A nanobody against a DUF1844 domain-containing protein

The surface covered by this nanobody consisted of a helix carrying leucines, alanines, serines and a glutamate, the loops on either side of it, and helical arginines from later in the chain. It belonged to a DUF1844 domain-containing protein from an Acidobacteriota bacterium. All structures and binding changes here came from a model's assessment of each variant's interface, and none was measured.

Target sequence: MADQPQITFTLFVLSLAASAEIHLGSLPPPGSDKPQPPNLKAASHLIEVLAMLKDKTSGNLDEDEERRVDSVLYDLRLRFVEASGGEKRVVEP

Starting nanobody: QVQLVESGGGLVQAGGSLRLSCAASGRTFILYAMGWFRQAQGKEREFVATIILRYGDTYYTNSVKGRFTISRDDATNTVYLQMNSLKPEDTAIYYCAAKRDPLDLNVNSPSTYAYWGQGTQVTVSS

A model of the two together, with the target as the first chain:
Amino acid sequence: MADQPQITFTLFVLSLAASAEIHLGSLPPPGSDKPQPPNLKAASHLIEVLAMLKDKTSGNLDEDEERRVDSVLYDLRLRFVEASGGEKRVVEP
Amino acid sequence: QVQLVESGGGLVQAGGSLRLSCAASGRTFILYAMGWFRQAQGKEREFVATIILRYGDTYYTNSVKGRFTISRDDATNTVYLQMNSLKPEDTAIYYCAAKRDPLDLNVNSPSTYAYWGQGTQVTVSS
Repeated sequence: MADQPQITFTLFVLSLAASAEIHLGSLPPPGSDKPQPPNLKAASHLIEVLAMLKDKTSGNLDEDEERRVDSVLYDLRLRFVEASGGEKRVVEP
Repeated sequence: QVQLVESGGGLVQAGGSLRLSCAASGRTFILYAMGWFRQAQGKEREFVATIILRYGDTYYTNSVKGRFTISRDDATNTVYLQMNSLKPEDTAIYYCAAKRDPLDLNVNSPSTYAYWGQGTQVTVSS
């Protein structure tokens, strides 16, 4: 069996998910100890990128990859709704 | 600033098991991943395993898949490496490391990890 590549599809999906969470205000960006105010436009773009990747990879993902991208999209969409409907998504230090 | 402290190393016979622990203290909420690297005498530090703290996903180097399991205890900020079916080639200093940048996709390179423990020796005799 070939060595696991340094970059995997799942790792890429999780990195995009983390970037979306930074923009949603639920995760501090690198170099900061606290979340920043939501940037819903940037968050929406990253969620759309993930949805596009799911569509373009349809039929080429293993079961674990497919479950992960589906769960990430579900969680991000939920957090997007919460961020767009509420004022206090950012956790103060 | 984060401090990492390893424990659990030692001498074990081939085929045996050890469990390493890495306790994180300080501003641990900023960490994205924690993992293990190892360095055998005369060799470069190599990736062993990492766990993405926020999501739980795990990654392993091929030579340890099926034998080593990385896990975490959220309540105590501790990461474990269960090492089963140990071989002499697993002999090394094992280092705990922590990564804070989720946008750096490379979990295998030591250069992407910002915090390091002092290491614990694992010696596997034949």

Residues are numbered sequentially along each chain, without an antibody numbering scheme. All three binding loops reached the target. In CDR1, Arg27 formed a salt bridge with target Asp33. In CDR2, Arg54 and Asp57 paired with target Glu21 and Arg68 respectively, while Tyr55 lay against the helix. CDR3 supplied a largely nonpolar stretch from Pro102 to Val107. Each mutant was built on the best nanobody so far, called the parent sequence, and compared with it.

The first mutant changed Tyr32 to Phe, Arg54 to Asn and Val107 to Trp, and predicted affinity fell sharply. Asn could not reproduce the salt bridge to target Glu21, and Trp put a large ring where valine had rested on target Leu11. Either might have hurt, but the model found no reliable binding arrangement to inspect.

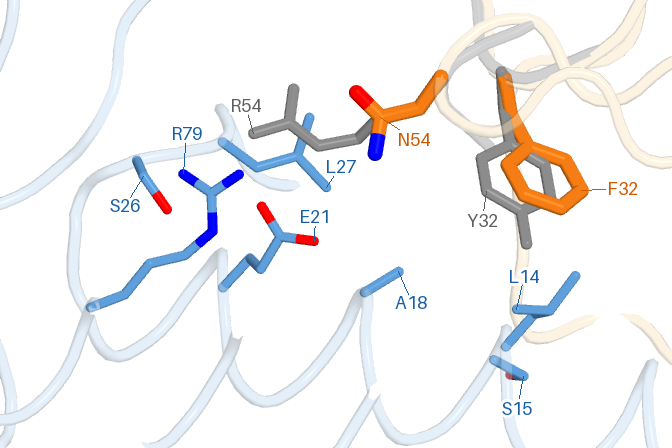
Arg54 to Asn and Tyr32 to Phe, overlaid on the parent's pose near target Ala18 and Glu21, with old side chains gray, new ones orange and target residues blue. Here and below, any dashes link polar atoms that lie close in one sampled model; some don't hold up in repeat predictions, and the text doesn't count them.

Changing Ile30 to Leu, Ile52 to Leu, Tyr55 to Met and Arg100 to Tyr was predicted to be damaging. Tyr55 had hydrogen-bonded to target Glu21 and the backbone of target Ala18, and Arg100 in CDR3 had paired with target Asp33. The replacements removed both the Tyr55 hydroxyl and that positive charge, although the complex was too uncertain to show what mattered.

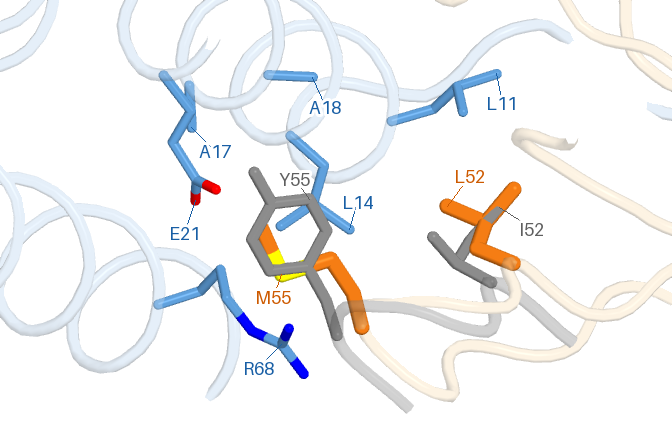
Tyr55 to Met and Ile52 to Leu beside target Leu11, Leu14 and Glu21.

With Tyr55 to Phe and Leu105 to Phe, predicted affinity also dropped. Position 55 kept its ring without the hydroxyl, while position 105, which had nestled against target Ile7 and Phe12, grew bulkier. No dependable structure emerged, and the two effects could not be separated.

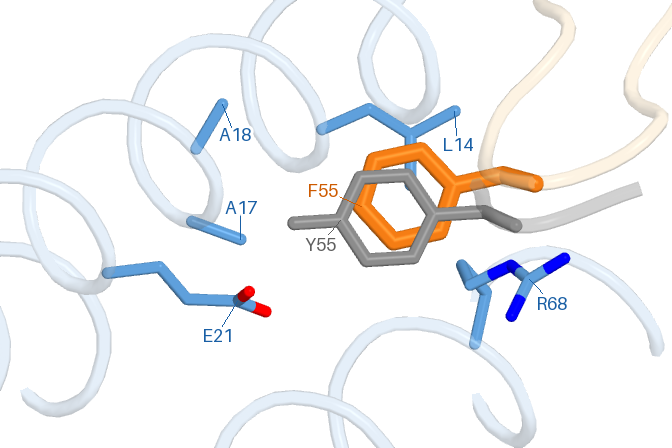
Tyr55 to Phe beside target Leu14, Ala18 and Glu21.

The combination of Tyr55 to Asn, Arg100 to His, Asp101 to Glu and Leu105 to Ala was predicted to be severely damaging. Asp101 had touched target Pro30, and the side chains at 55 and 105 had covered nonpolar target surface. Shrinking those two plausibly reduced hydrophobic burial, though the mutant could not be placed with confidence.

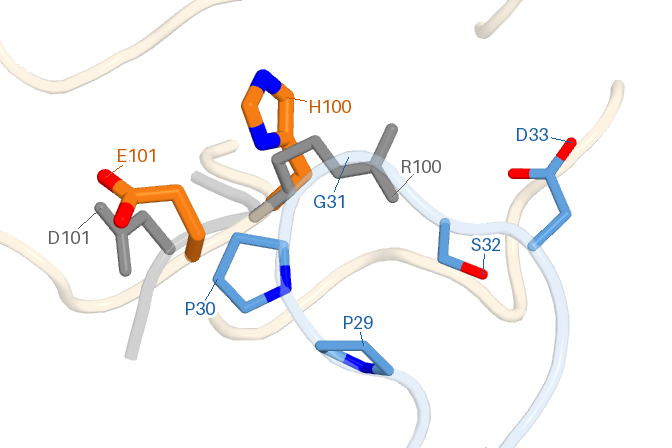
Arg100 to His and Asp101 to Glu, overlaid on the parent's pose along target Pro29 to Asp33.

Tyr55 to Phe returned alongside Asn106 to Ser and Asn108 to Ile, and the set was predicted to be tolerated, with essentially no change. Phe55 lay against target Leu14 and Ala17 but lacked the hydrogen bond to target Glu21. Ile108 met target Gln4, Pro5 and Gln6, in a loop that Asn108 had only grazed. That added contact may have offset the lost hydroxyl, or the hydroxyl may have mattered little. The parent sequence was retained.

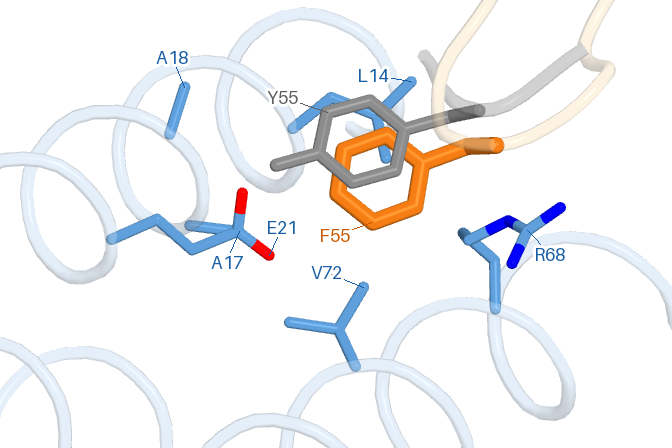
Tyr55 to Phe among target Leu14, Ala17, Glu21 and Arg68.

After Phe29 to His, Pro102 to Thr and Leu105 to Lys, predicted affinity fell steeply. Pro102 had sat on target Ala18, with its backbone hydrogen-bonded to target Ser15. Removing proline may have loosened CDR3, and lysine brought a charge to the position facing the greasy target Ile7 and Phe12. The model gave no trustworthy complex to check either idea.

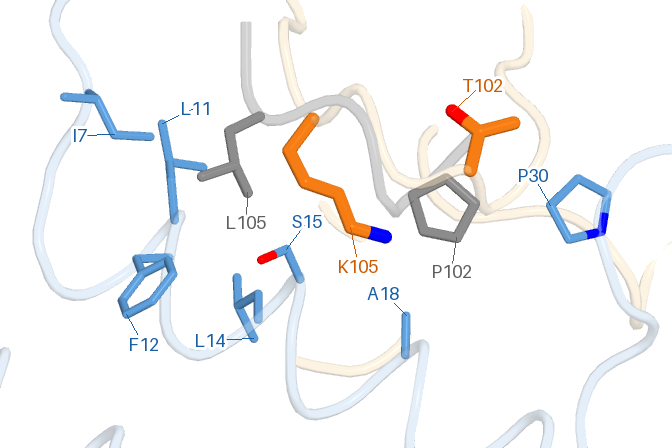
Leu105 to Lys and Pro102 to Thr near target Ile7, Phe12, Ser15 and Ala18.

Ile30 to Ser with Arg100 to Leu was predicted to be advantageous, and this mutant became the parent sequence. The salt bridge from position 100 to target Asp33 disappeared, leaving Leu100 just brushing target Pro30, while Ser30 lightly touched the same loop. Elsewhere, Tyr55 gained packing against target Ala17 and Ala18, and Asp57 against target Arg68. The smaller side chains may together have let CDR2 settle closer, suggesting that a salt bridge can be worth trading for fit.

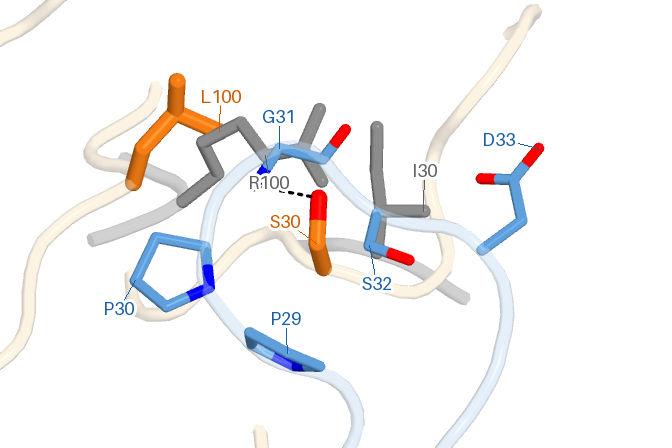
Arg100 to Leu and Ile30 to Ser along the target loop from Pro29 to Asp33.

The next mutant carried Arg54 to Thr, Tyr55 to Lys and Leu105 to Phe, and its predicted affinity plunged. In the parent sequence, Arg54 had engaged target Glu21, Ser26 and Leu27, and the Tyr55 ring had spread across the helix. Losing both probably undermined CDR2, although the new binding geometry was unresolved.

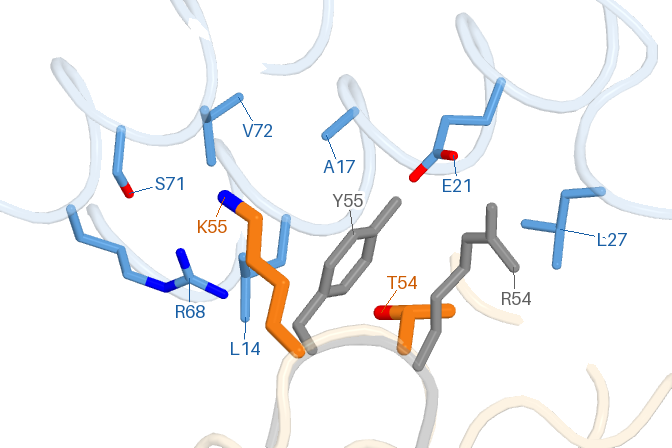
Arg54 to Thr and Tyr55 to Lys, overlaid on the parent's pose near target Leu14, Glu21 and Arg68.

Arg27 to Gly and Tyr32 to Arg, both in CDR1, lowered predicted affinity. Arg32 hydrogen-bonded to target Ser15, which tyrosine had scarcely reached, but Gly27 gave up the salt bridge to target Asp33. The new bond apparently did not repay that loss, the added flexibility of glycine, or the cost of placing a charge against the helix.

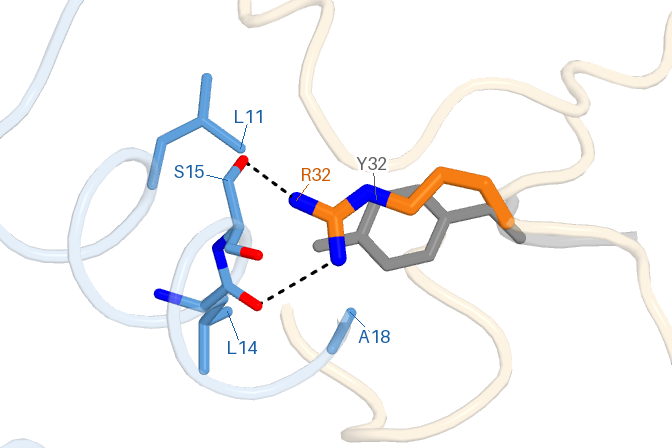
Tyr32 to Arg facing target Leu14, Ser15 and Ala18.

Phe29 to Ser, Ile52 to Leu, Tyr55 to Val and Leu105 to Phe together were predicted to be damaging. Ser29 hydrogen-bonded to target Asp33, Leu52 met target Leu14, and Phe105 found room against target Ile7, Phe12 and Ser15. Val55, however, kept only a glancing contact with target Leu14. The loss of tyrosine's broad footprint was the likeliest cause, though it was not tested alone.

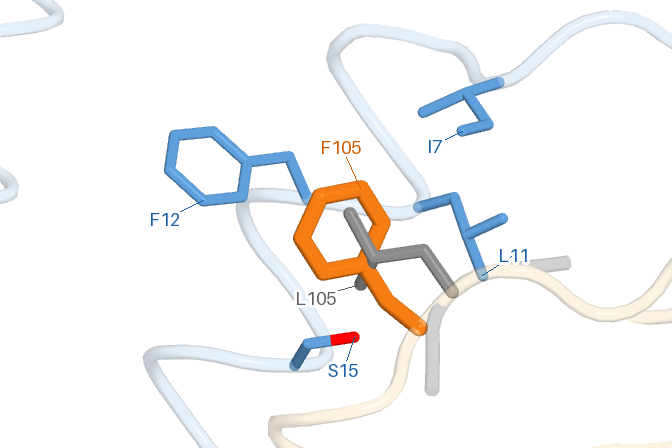
Leu105 to Phe beside target Ile7, Phe12 and Ser15.

A mutant with Arg27 to His, Tyr55 to Ser, Asp57 to Ala and Leu100 to Tyr showed a large fall in predicted affinity. It removed the charged partners of target Asp33 and Arg68, stripped the ring from position 55 and restored bulk near target Pro30. Its placement was uncertain, so the blame could not be divided.

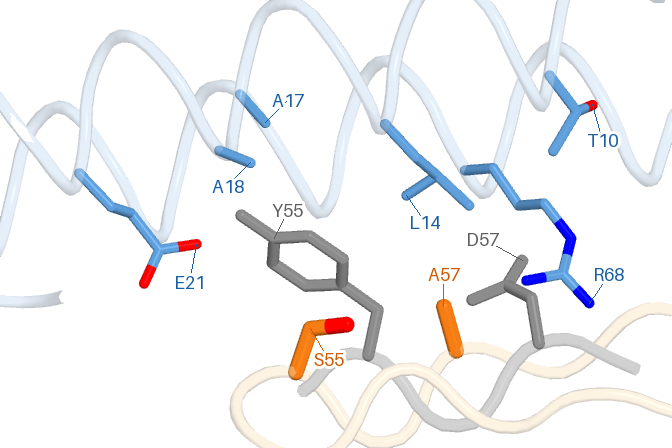
Tyr55 to Ser and Asp57 to Ala near target Leu14, Glu21 and Arg68.

With Phe29 to Pro, Asp57 to Asn and Thr112 to Asn, predicted affinity rose, and all three mutations were carried forward. Asn57 stayed on target Leu14 and exchanged the salt bridge to target Arg68 for a hydrogen bond. Position 29 shifted from target Asp33 to target Gly31 and Ser32, while neighbouring Ser30 gained contact with target Pro28 and a backbone-to-backbone hydrogen bond with target Ser32. Proline restricts the backbone and may have shaped CDR1 to match this loop. Asn112 made no lasting contact.

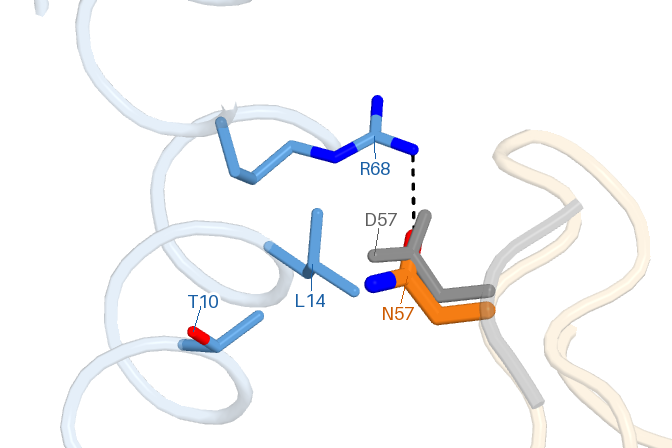
Asp57 to Asn beside target Thr10, Leu14 and Arg68.

Ser30 to Tyr, Tyr32 to Phe, Asn57 to Ser and Val107 to Phe were predicted to be strongly damaging as a group. The shorter Ser57 still bonded to target Arg68 but left target Leu14, and Tyr55 lost its hold on target Ala17. The new aromatic residues preserved their predecessors' contacts, so the contacts only partly explained so large a drop.

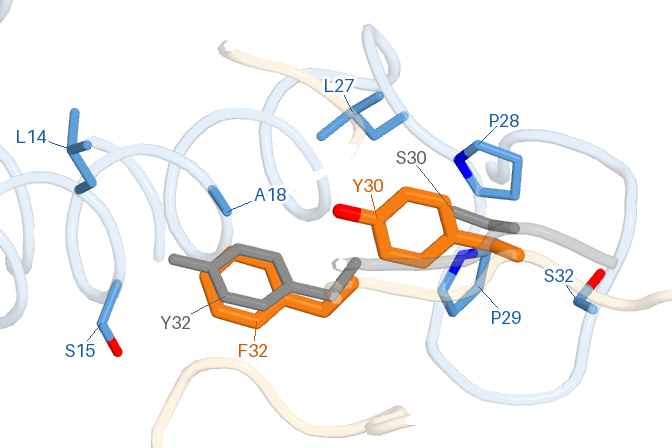
Ser30 to Tyr and Tyr32 to Phe near target Ala18, Leu27, Pro28 and Ser32.

When Pro29 went to Ser, Asn57 to Asp, Asn108 to Pro and Ala114 to Asp, predicted affinity fell a long way. Asp57 recovered its salt bridge with target Arg68, Pro108 touched target Pro5, and Asp114 stayed off the interface. Ser29 made only faint contacts, however, and Ser30 lost its grip on target Pro28 and Ser32. This fitted a shaping role for Pro29 without proving it.

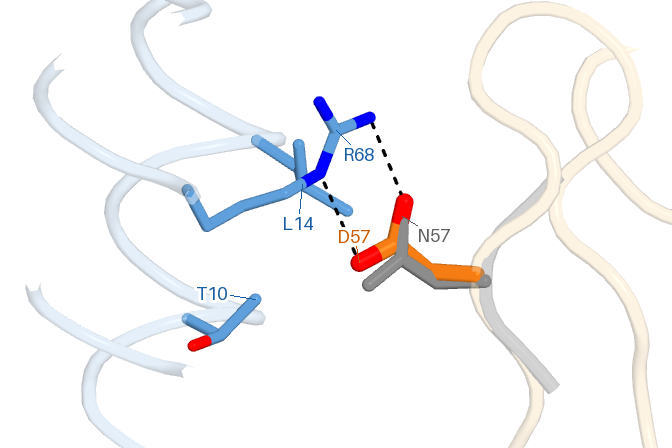
Asn57 to Asp beside target Thr10, Leu14 and Arg68.

Changing Ser30 to Val, Tyr55 to Val, Asn57 to Thr and Asn108 to Gln also cut predicted affinity heavily. Side chains branched close to the backbone now occupied contact positions in CDR1 and CDR2, and valine was presumably too short to span target Leu14 to Glu21 as tyrosine had. The model settled on no convincing complex.

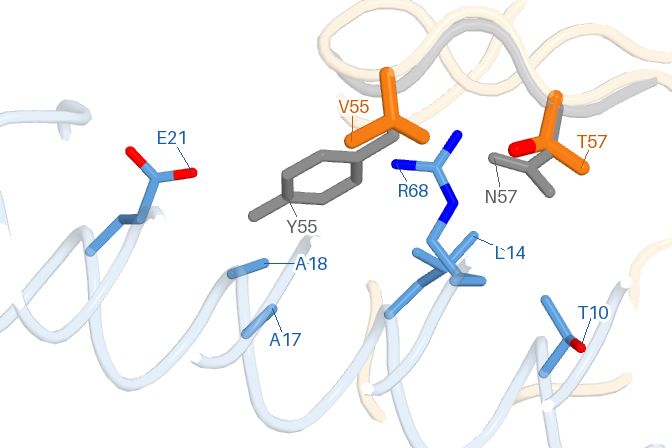
Tyr55 to Val and Asn57 to Thr, overlaid on the parent's pose near target Leu14, Glu21 and Arg68.

Within CDR3, Lys99 to Leu, Leu103 to Phe, Val107 to Ile and Asn108 to Thr raised predicted affinity and were kept. Leu103 had only skimmed the helix, whereas Phe103 lay across target Ser15, Leu16 and Ser19, where the small serines plausibly left room for a ring. Ile107 maintained contact with target Leu11, Thr108 remained peripheral, and Leu99 had no consistent target partner. Phe103 was the most visible explanation, but no mutant isolated it.

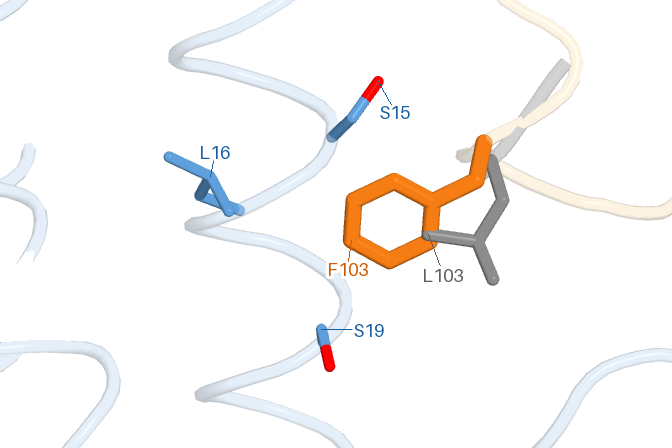
Leu103 to Phe beside target Ser15, Leu16 and Ser19.

This mutant was the best overall, with a confidently modelled interface and predicted binding far better than at the start. It carried Pro29, Ser30, Asn57, Leu99, Leu100, Phe103, Ile107, Thr108 and Asn112 in place of the original residues.

Final nanobody: QVQLVESGGGLVQAGGSLRLSCAASGRTPSLYAMGWFRQAQGKEREFVATIILRYGNTYYTNSVKGRFTISRDDATNTVYLQMNSLKPEDTAIYYCAALLDPFDLNITSPSNYAYWGQGTQVTVSS

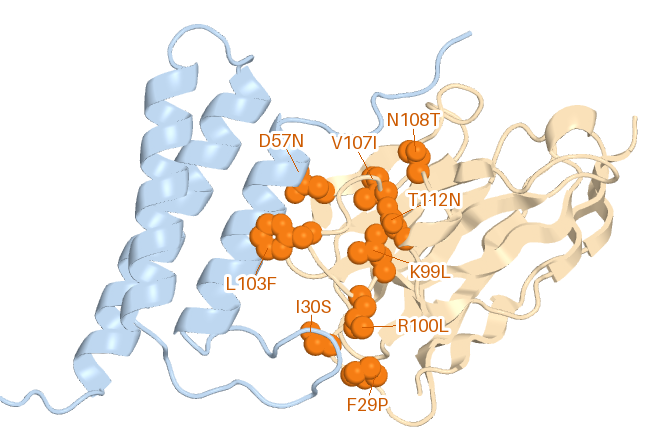
The final complex, with the target pale blue, the binder pale orange and side chains that differ from the start as orange spheres.

For this target, the predictions favored broad nonpolar coverage of the helix and its adjoining loop: Tyr59 and Ile107 on target Leu11, Leu105 on target Ile7 and Phe12, Pro102 on target Ala18, and an aromatic ring at 103 over target Ser15, Leu16 and Ser19. In CDR2 they favored Arg54 opposite target Glu21, an aromatic residue at 55, and a polar residue at 57 able to reach both target Leu14 and Arg68. Along the target's proline-rich loop, the preferred combination was Pro29, a small Ser30 and an uncharged Leu100, even at the price of a salt bridge. The changes to avoid, all judged within groups of mutations, were removing the ring at 55, replacing Arg54, and exchanging Leu105 for a smaller, charged or bulkier side chain.